Designing a minibinder against a Floricoccus FeS cluster biogenesis domain-containing protein

A tyrosine on a short helix, next to a run of glycine-rich loops, is the landmark of this site on an FeS cluster biogenesis domain-containing protein from Floricoccus. The binder is a helical miniprotein of 65 residues. Nothing here is measured by experiment: all structures and binding effects are computational predictions.

Target sequence: MYLEIDENVQNKINNLKGNKDGKLIFDTDDGAGPFSIAGTCSLGTHFRLLIVDPGFESDIYNGIMDSNIGQLPFKDYSRTYLSDKMKLSLENGKAVLKSDYENIDLSFEIKDFRNK

Starting binder: PPALSAKQRRIAEMLFAAARRRYPGAGYEEYRRRVAEYAKYFPPDEAREIMELFDEVYREWEREQ

Co-folded model of the target and the binder:
């Protein structure tokens, strides 16, 4: 499973990180784990790239997604809604996650969950 | 609300597909146990609903085999 992250998205990630150290995680906002909001009413699957503290560990992120900027821990059970080859790009200032043949998430988020 | 139940059904389907990918040819008891392992990461009320909906998802899938 591979995620290509466009340079514009990489710039957005770097701007959010600033000078503080951070670890990147590929997340599925499904209600599971420390970063998901329970009780969302969305019927669609929502994906995010999270900047978390460098020492963060959780057994829910037990899969590895390869990318052009490194390996991204992810929720392995979410593979069903993902593709082997994906691209993350900006369209009209919004992050969008796509495969060769379909839109996976047109409202993809990049969020910083670091303390301080 | 009905939108939350529809979401929980999608999650049950996702977890069951993950269990089937890893444990092909298993039966109901093993699939339920494996889905329950994933469901433990959800809040308790959601996990309970996911497991109830899994029973429906499994029966529908089984009939189509």
């Amino acid at each position: 499973m591979y995620l290509e992250i466009d340079e514009n998205v990489q710039n957005k990630i770097n701007n959010l990180k600033g000078n503080k150290d951070g670890k990147l995680i590929f997340d599925t906002d499904d209600g599971a784990g420390p970063f998901s909001i329970a009780g969302t009413c969305s019927l669609g699957t929502h994906f995010r790239l999270l900047i978390v503290d460098p020492g963060f560990e959780s057994d829910i992120y037990n899969g590895i997604m390869d990318s052009n900027i490194g390996q991204l821990p992810f929720k392995d059970y979410s593979r069903t809604y993902l593709s082997d080859k994906m691209k993350l790009s900006l369209e009209n200032g919004k992050a969008v996650l796509k495969s060769d043949y379909e839109n996976i998430d047109l409202s993809f988020e990049i969020k910083d969950f670091r303390n301080k | 609300p009905p939108a939350l139940s529809a979401k929980q059904r999608r999650i049950a389907e996702m977890l069951f597909a993950a269990a089937r990918r890893r444990y092909p040819g298993a039966g109901y008891e093993e699939y339920r146990r494996r889905v329950a392992e994933y469901a433990k990461y959800f809040p308790p009320d959601e996990a309970r609903e996911i497991m109830e909906l899994f029973d429906e998802v499994y029966r529908e899938w089984e009939r189509e085999q």

The landmark is target Y77, in a helix running from D76 to Y81. In the starting model, M14, L15 and A18 from the binder's first helix surround it, along with Y38 from the second. Binder F42 lies against the target's D30 to A32 loop. Each trial is compared with the current lead, the best design up to that point.

Trial 1 applies L15F/Y38R/Y41H/P43E to the starting binder, and predicted binding is far weaker. Binder L15 and Y38 originally rest against target Y77, Y41 lies on target D59 and I60, and loop residue P43 only grazes the target. The variant has no reliable pose, so its contacts are unknown. Changing two neighbors of Y77 at once, one to a charged residue, may be the problem.

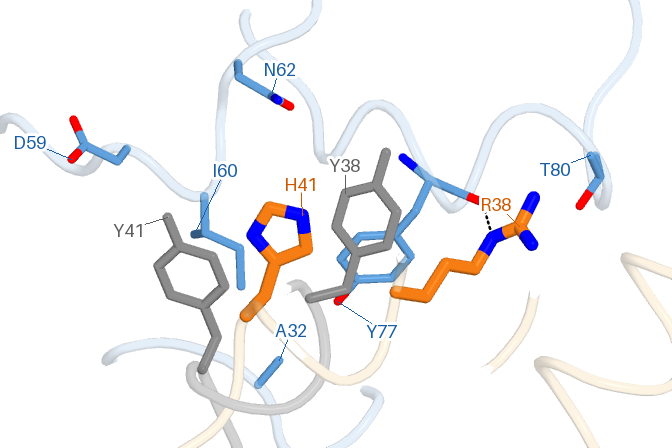
Binder Y41H and Y38R near target D59, I60, N62 and Y77, with old side chains in gray, new ones in orange and target residues in blue. These views use one predicted model apiece and draw its polar contacts as dashes; the description keeps to bonds found in a majority of the models.

Trial 2, I11N/A18W/Y41L/F42W, is predicted to be advantageous and becomes the current lead. On the binder's first helix, N11 hydrogen-bonds to the backbone of target D30, where isoleucine only packed, and W18 offers target Y77 a broad ring in place of a methyl group. Binder W42 keeps the phenylalanine's contacts with target D30, G31 and A32, reaches Y77 and also bonds to the D30 backbone, as an indole NH can. Binder L41 stays on target I60 but gives up D59 and a backbone bond to G33.

Nearby, binder M14 gains contact with target D30, and binder Y38 gains a hydrogen bond to target N62. Supplying donors to the loop's backbone and more surface to Y77 plausibly helps, though the credit belongs to the four mutations together.

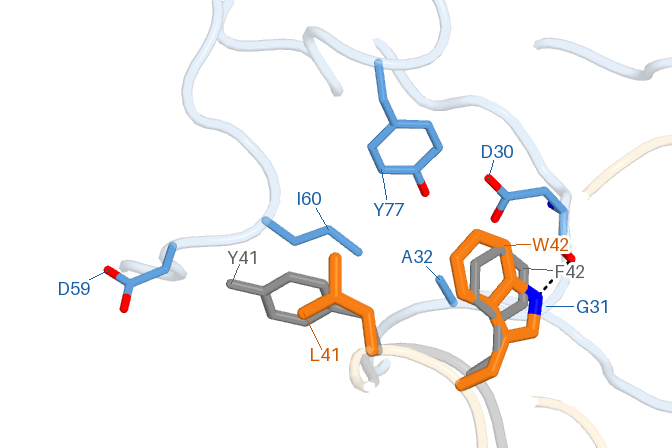
Binder F42W and Y41L with target D30, G31, A32, D59, I60 and Y77.

In trial 3, M14R/A17R/W18F/Y38N makes predicted binding much weaker. In the current lead, binder M14 nestles among target D30, Y77, S78 and Y81, A17 sits against target T80, and W18 and Y38 flank Y77. The variant cannot be placed with confidence. It puts charge into two close-fitting positions and shrinks both flanking side chains, any of which could be costly.

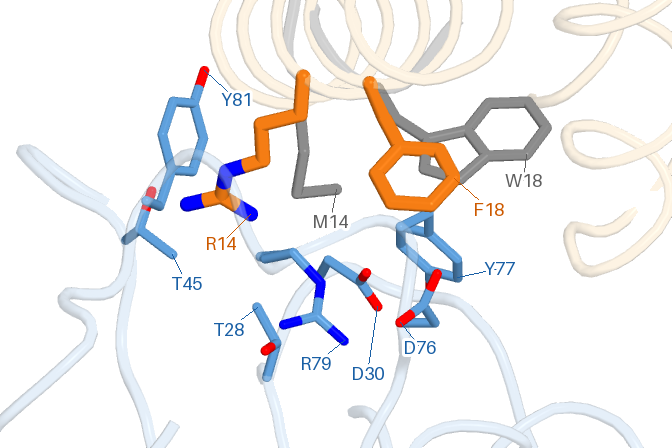
Binder M14R and W18F, overlaid on the earlier pose, with target T28, D30, Y77 and Y81.

Trial 4 introduces L4F/R10Y/L15F/L41I, which is predicted to be severely damaging. Binder L4 has no steady partner, but R10 hydrogen-bonds to the backbone of target S42, L15 meets target Y77 and L41 meets target I60. No dependable complex emerges. Tyrosine may be unable to reproduce arginine's flexible reach to the loop, and phenylalanine may crowd position 15.

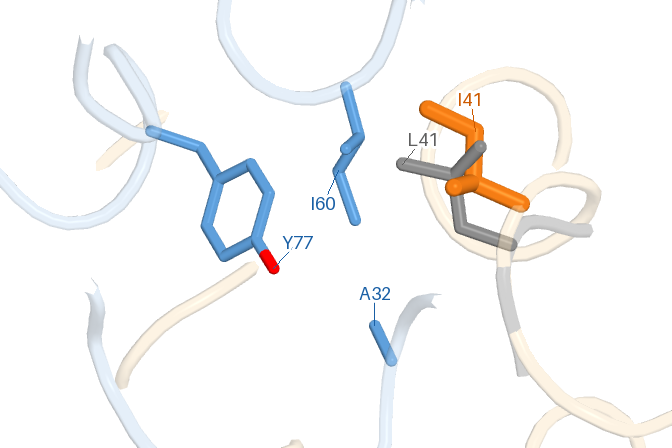
Binder L41I, overlaid on the earlier pose, with target A32, I60 and Y77.

With L4N/W18V/R21E/Y38V in trial 5, predicted binding is far weaker. Binder W18 and Y38 give way to short, branched valines, which probably cannot cover target Y77 as the rings do and cannot supply Y38's bond to target N62. Binder R21 lies against target R79, so glutamate might seem a natural partner there. The variant has no trustworthy pose, and any benefit from the opposite charge cannot be separated out.

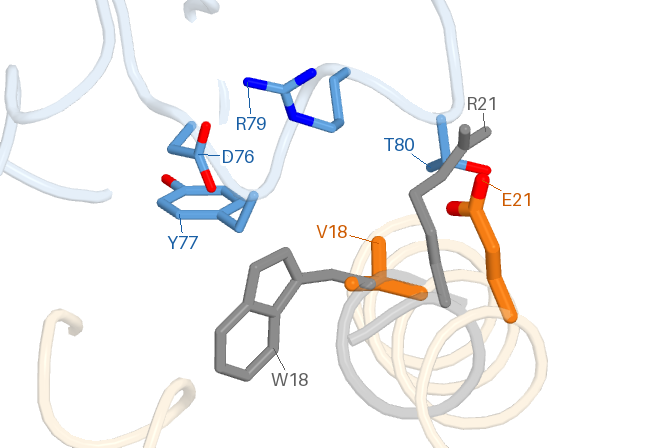
Binder W18V and R21E with target D76, Y77, R79 and T80.

For trial 6, the mutations are E13V/M14S/L15M/Y38F, and the predicted effect is very damaging. Binder E13 only brushes target Y81, whereas M14, L15 and Y38 all contact target Y77. Serine is presumably too short to fill the methionine's space, and phenylalanine lacks the hydroxyl available for bonding to target N62. These remain inferences, since the modelled arrangement is unreliable.

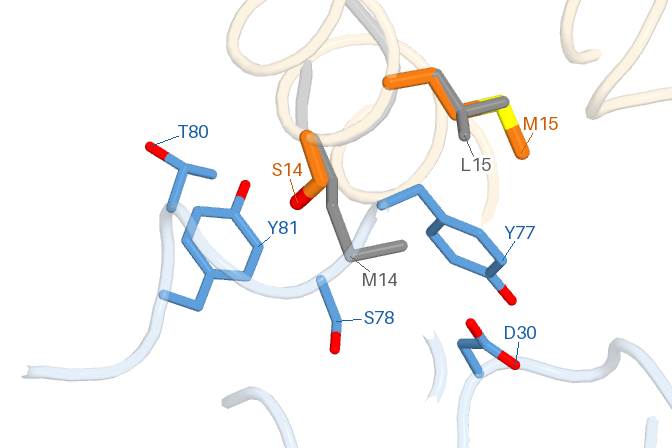
Binder M14S and L15M, overlaid on the earlier pose, with target D30, Y77, S78 and Y81.

Trial 7 pairs Y38L/W42K, and predicted binding becomes much weaker. In the current lead, binder Y38 links target Y77 to N62, and binder W42 links Y77 to the D30 loop, each combining a ring with a hydrogen bond. The variant finds no convincing position. Lysine could in principle pair with the aspartate, but it is likely a poor substitute for a flat ring lying along a loop.

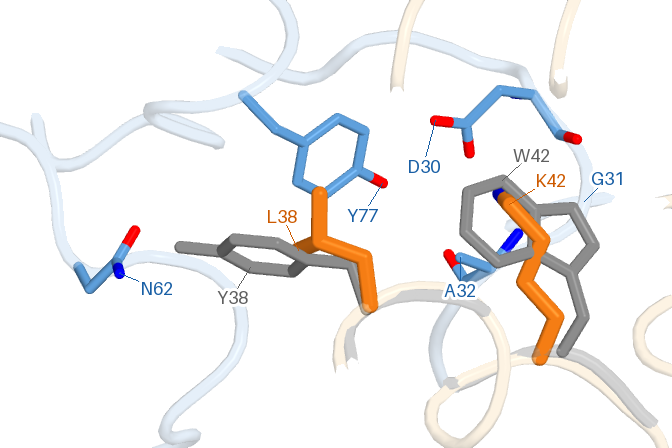
Binder W42K and Y38L, overlaid on the earlier pose, with target D30, G31, A32, N62 and Y77.

Trial 8, K7G/L41I, is predicted to be strongly damaging. Binder K7 only skims the target loops around D30 and I37, and binder L41 rests on target I60. Those modest contacts do not explain so large a loss, and the variant's pose is uncertain. Glycine and isoleucine both favor helices less than the residues they replace, so the binder's own shape may suffer.

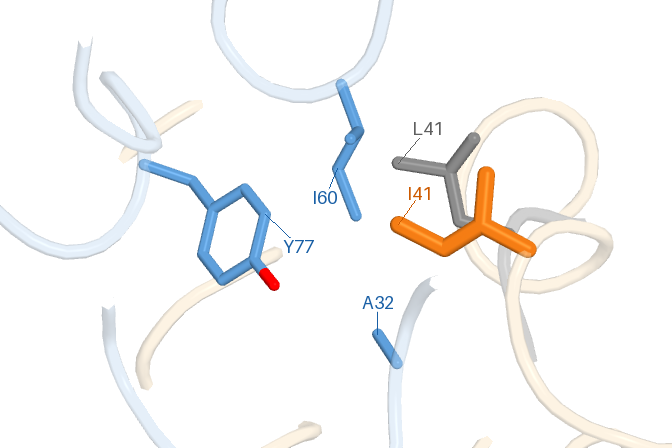
Binder L41I with target A32, I60 and Y77.

In trial 9, L4M/N11I/E13D/M14R gives far weaker predicted binding and no credible pose. Binder positions 4 and 13 have little contact to lose. Returning position 11 to isoleucine, however, removes the side chain that can bond to the target D30 backbone. Arginine again replaces M14, and its charge may be hard to accommodate between target Y77 and Y81, even with D30 nearby.

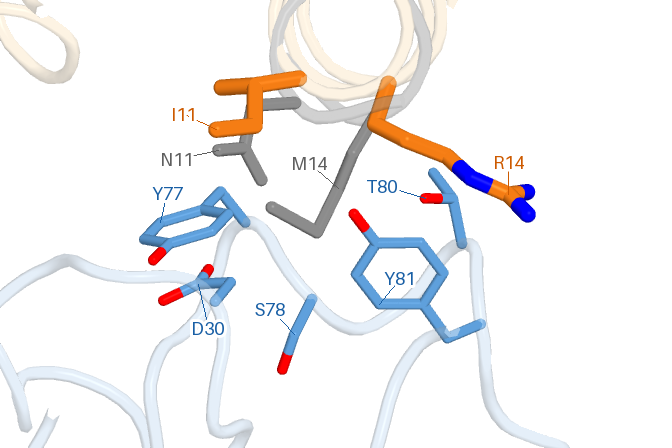
Binder M14R and N11I with target D30, Y77, S78, T80 and Y81.

Trial 10 combines W18L/Y38R/L41Y/W42F, and predicted binding is much weaker. Binder positions 41 and 42 revert to their starting residues, removing the indole that bonds to the target D30 backbone, while positions 18 and 38 lose their rings beside target Y77. The docking is too uncertain to show new contacts. As the starting design does dock with Y41 and F42, those reversions seem unlikely to be the whole cause.

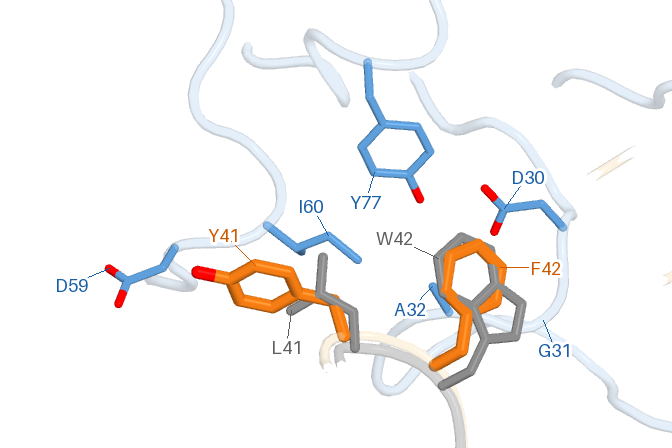
Binder L41Y and W42F, overlaid on the earlier pose, with target D30, G31, A32, I60 and Y77.

Trial 11 makes the single mutation R21W, which is predicted to be highly advantageous and is carried into the current lead. Binder R21, far along the first helix, lay against target R79, bringing like charges together. Tryptophan keeps that contact and extends onto target T80, while binder A17 eases away from T80. The gain probably comes from relieving repulsion and laying a broad, neutral ring across both target side chains.

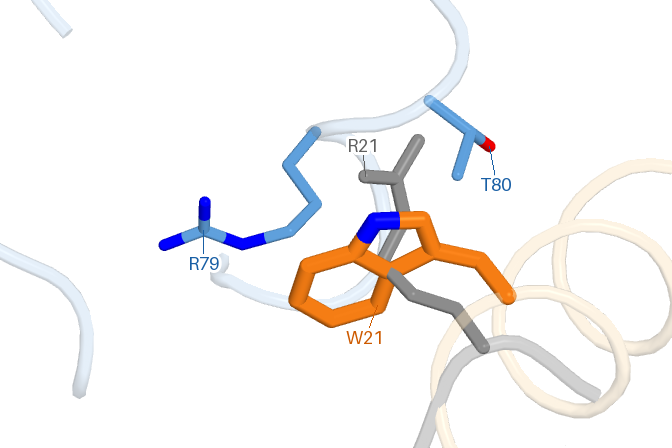
Binder R21W with target R79 and T80.

Trial 12 tests A17V alone, and predicted binding is far weaker. Binder A17, one helical turn from W21, only lightly touches target T80 and Y81. Valine does settle against T80, but binder W21 loses its own contact with that residue. The branched side chain appears to crowd out the tryptophan, showing how a new contact can come at the expense of a more useful one.

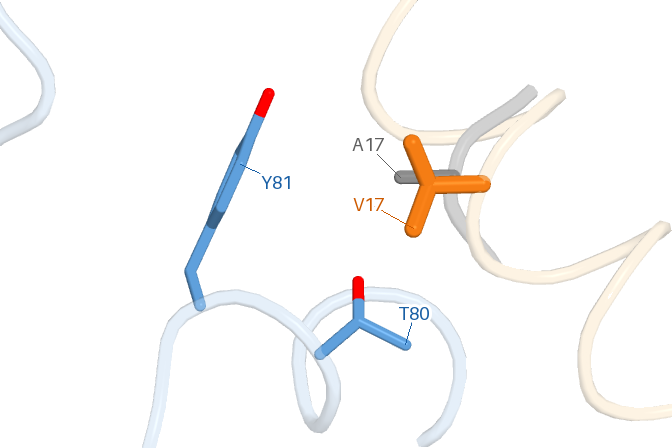
Binder A17V with target T80 and Y81.

Trial 13, W18A, is predicted to be damaging, though more moderately. Alanine at this binder position still touches target Y77, but with much less surface, and binder Y38 loses its hydrogen bond to target N62. That bond first appeared when W18 arrived, suggesting that the tryptophan both covers Y77 and helps hold Y38 in place. This reversion supports a contribution from A18W in trial 2.

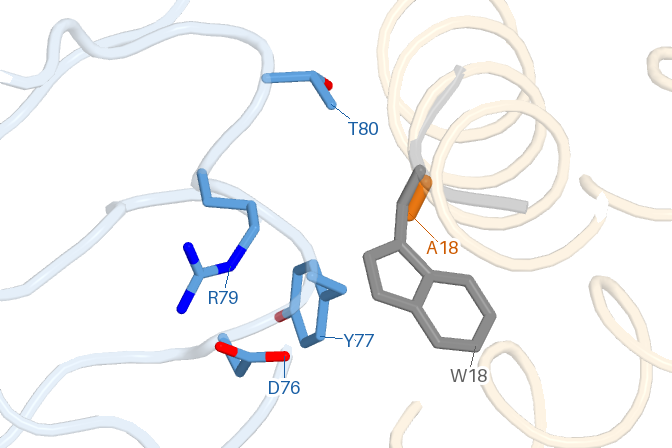
Binder W18A with target D76, Y77, R79 and T80.

With M14Q/P43A in trial 14, predicted binding is much weaker, and no well-defined complex results. Binder M14 fits among target D30, Y77, S78 and Y81, whereas P43 only grazes target G31. Glutamine is close to methionine in length, so its polar amide may be what suits this space poorly. Losing the proline could also loosen the binder loop that carries W42.

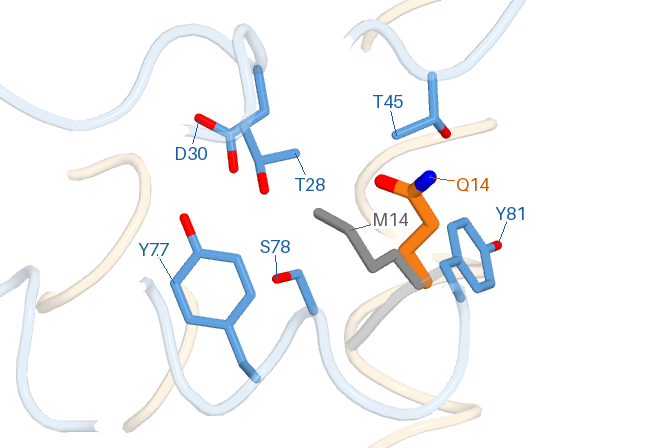
Binder M14Q, overlaid on the earlier pose, with target T28, D30, Y77, S78 and Y81.

Trial 15 brings in R10Q/L15W, a pair predicted to be severely damaging. In the current lead, binder R10 lies on target G44 and binder L15 on target Y77. Glutamine shortens the reach to the loop, and tryptophan may be too bulky for the already well-surrounded tyrosine. Without a reliable pose, neither explanation can be singled out.

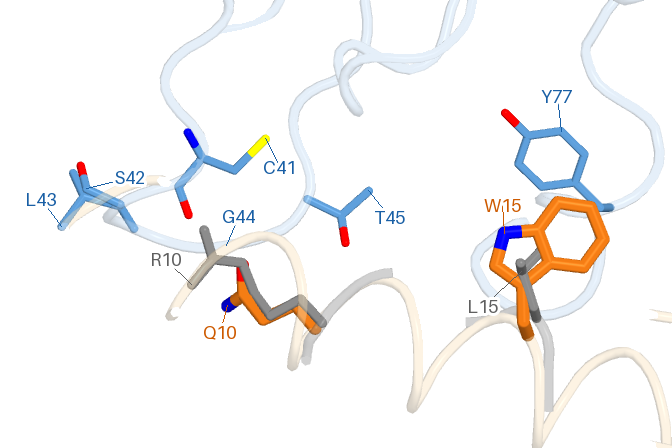
Binder R10Q and L15W, overlaid on the earlier pose, with target S42, L43, G44 and Y77.

In trial 16, L4S/A17S gives stronger predicted binding, and the current lead takes both mutations. Binder position 4 has no steady target contact before or after. Binder S17 turns alanine's light touch into a hydrogen bond with target T80, and binder M14 gains contact with target T28. Unlike valine, serine leaves W21 on T80, presumably because it is small enough. The new bond is an attractive explanation, although L4S may also contribute.

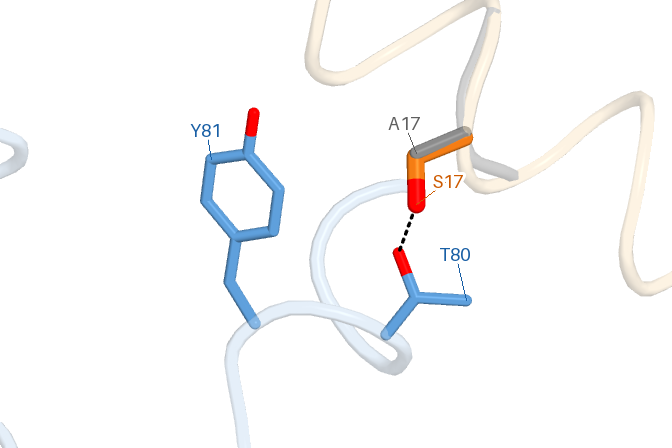
Binder A17S with target T80 and Y81.

Trial 17 applies K7Q/R10N/S17Y/W21Y, and predicted binding is far weaker. Before the change, binder K7 rests on target D30, and R10 bonds to the target S42 backbone while lying along L43 and G44. Binder S17 and W21 share target T80. The variant has no dependable pose, but shorter side chains may fall short of the loops, and a tyrosine at 17 probably overfills a space that seems tight even for valine.

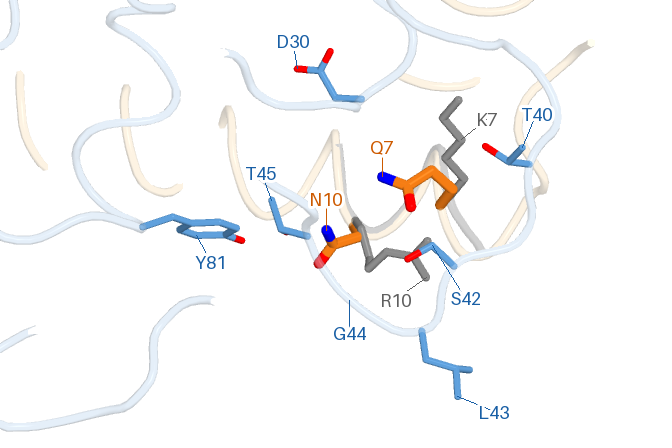
Binder R10N and K7Q, overlaid on the earlier pose, with target D30, S42, L43 and G44.

The best design overall comes from trial 16 and carries L4S/I11N/A17S/A18W/R21W/Y41L/F42W. Its modelled interface is confident, and its predicted binding is far stronger than that of the starting binder.

Final binder: PPASSAKQRRNAEMLFSWARWRYPGAGYEEYRRRVAEYAKLWPPDEAREIMELFDEVYREWEREQ

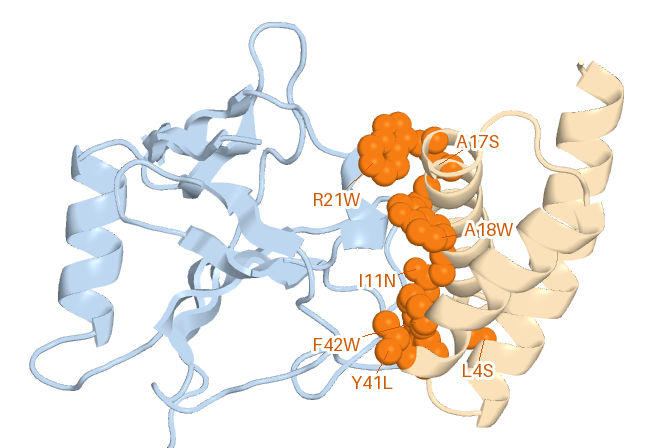
The final complex, with the target in pale blue, the binder in pale orange and side chains that differ from the start as orange spheres.

The predictions favor a binder that surrounds target Y77 with nonpolar and aromatic side chains: methionine at 14, leucine at 15 and 41, tryptophan at 18 and 42, and tyrosine at 38. Around this center, they favor hydrogen bonds from binder N11 and W42 to the target D30 backbone, from Y38 to target N62, and from R10 to the target S42 backbone. Facing target R79 and T80, they favor tryptophan over arginine at 21, with a small residue such as serine at 17.

Single mutations give the firmest predicted guidance: keep W18 and W21, and avoid valine at 17. The predictions also disfavor polar or charged residues at 14, large rings at 15, and replacement of R10, Y38 or W42, but those warnings are less certain because each rests on mutations made in combination.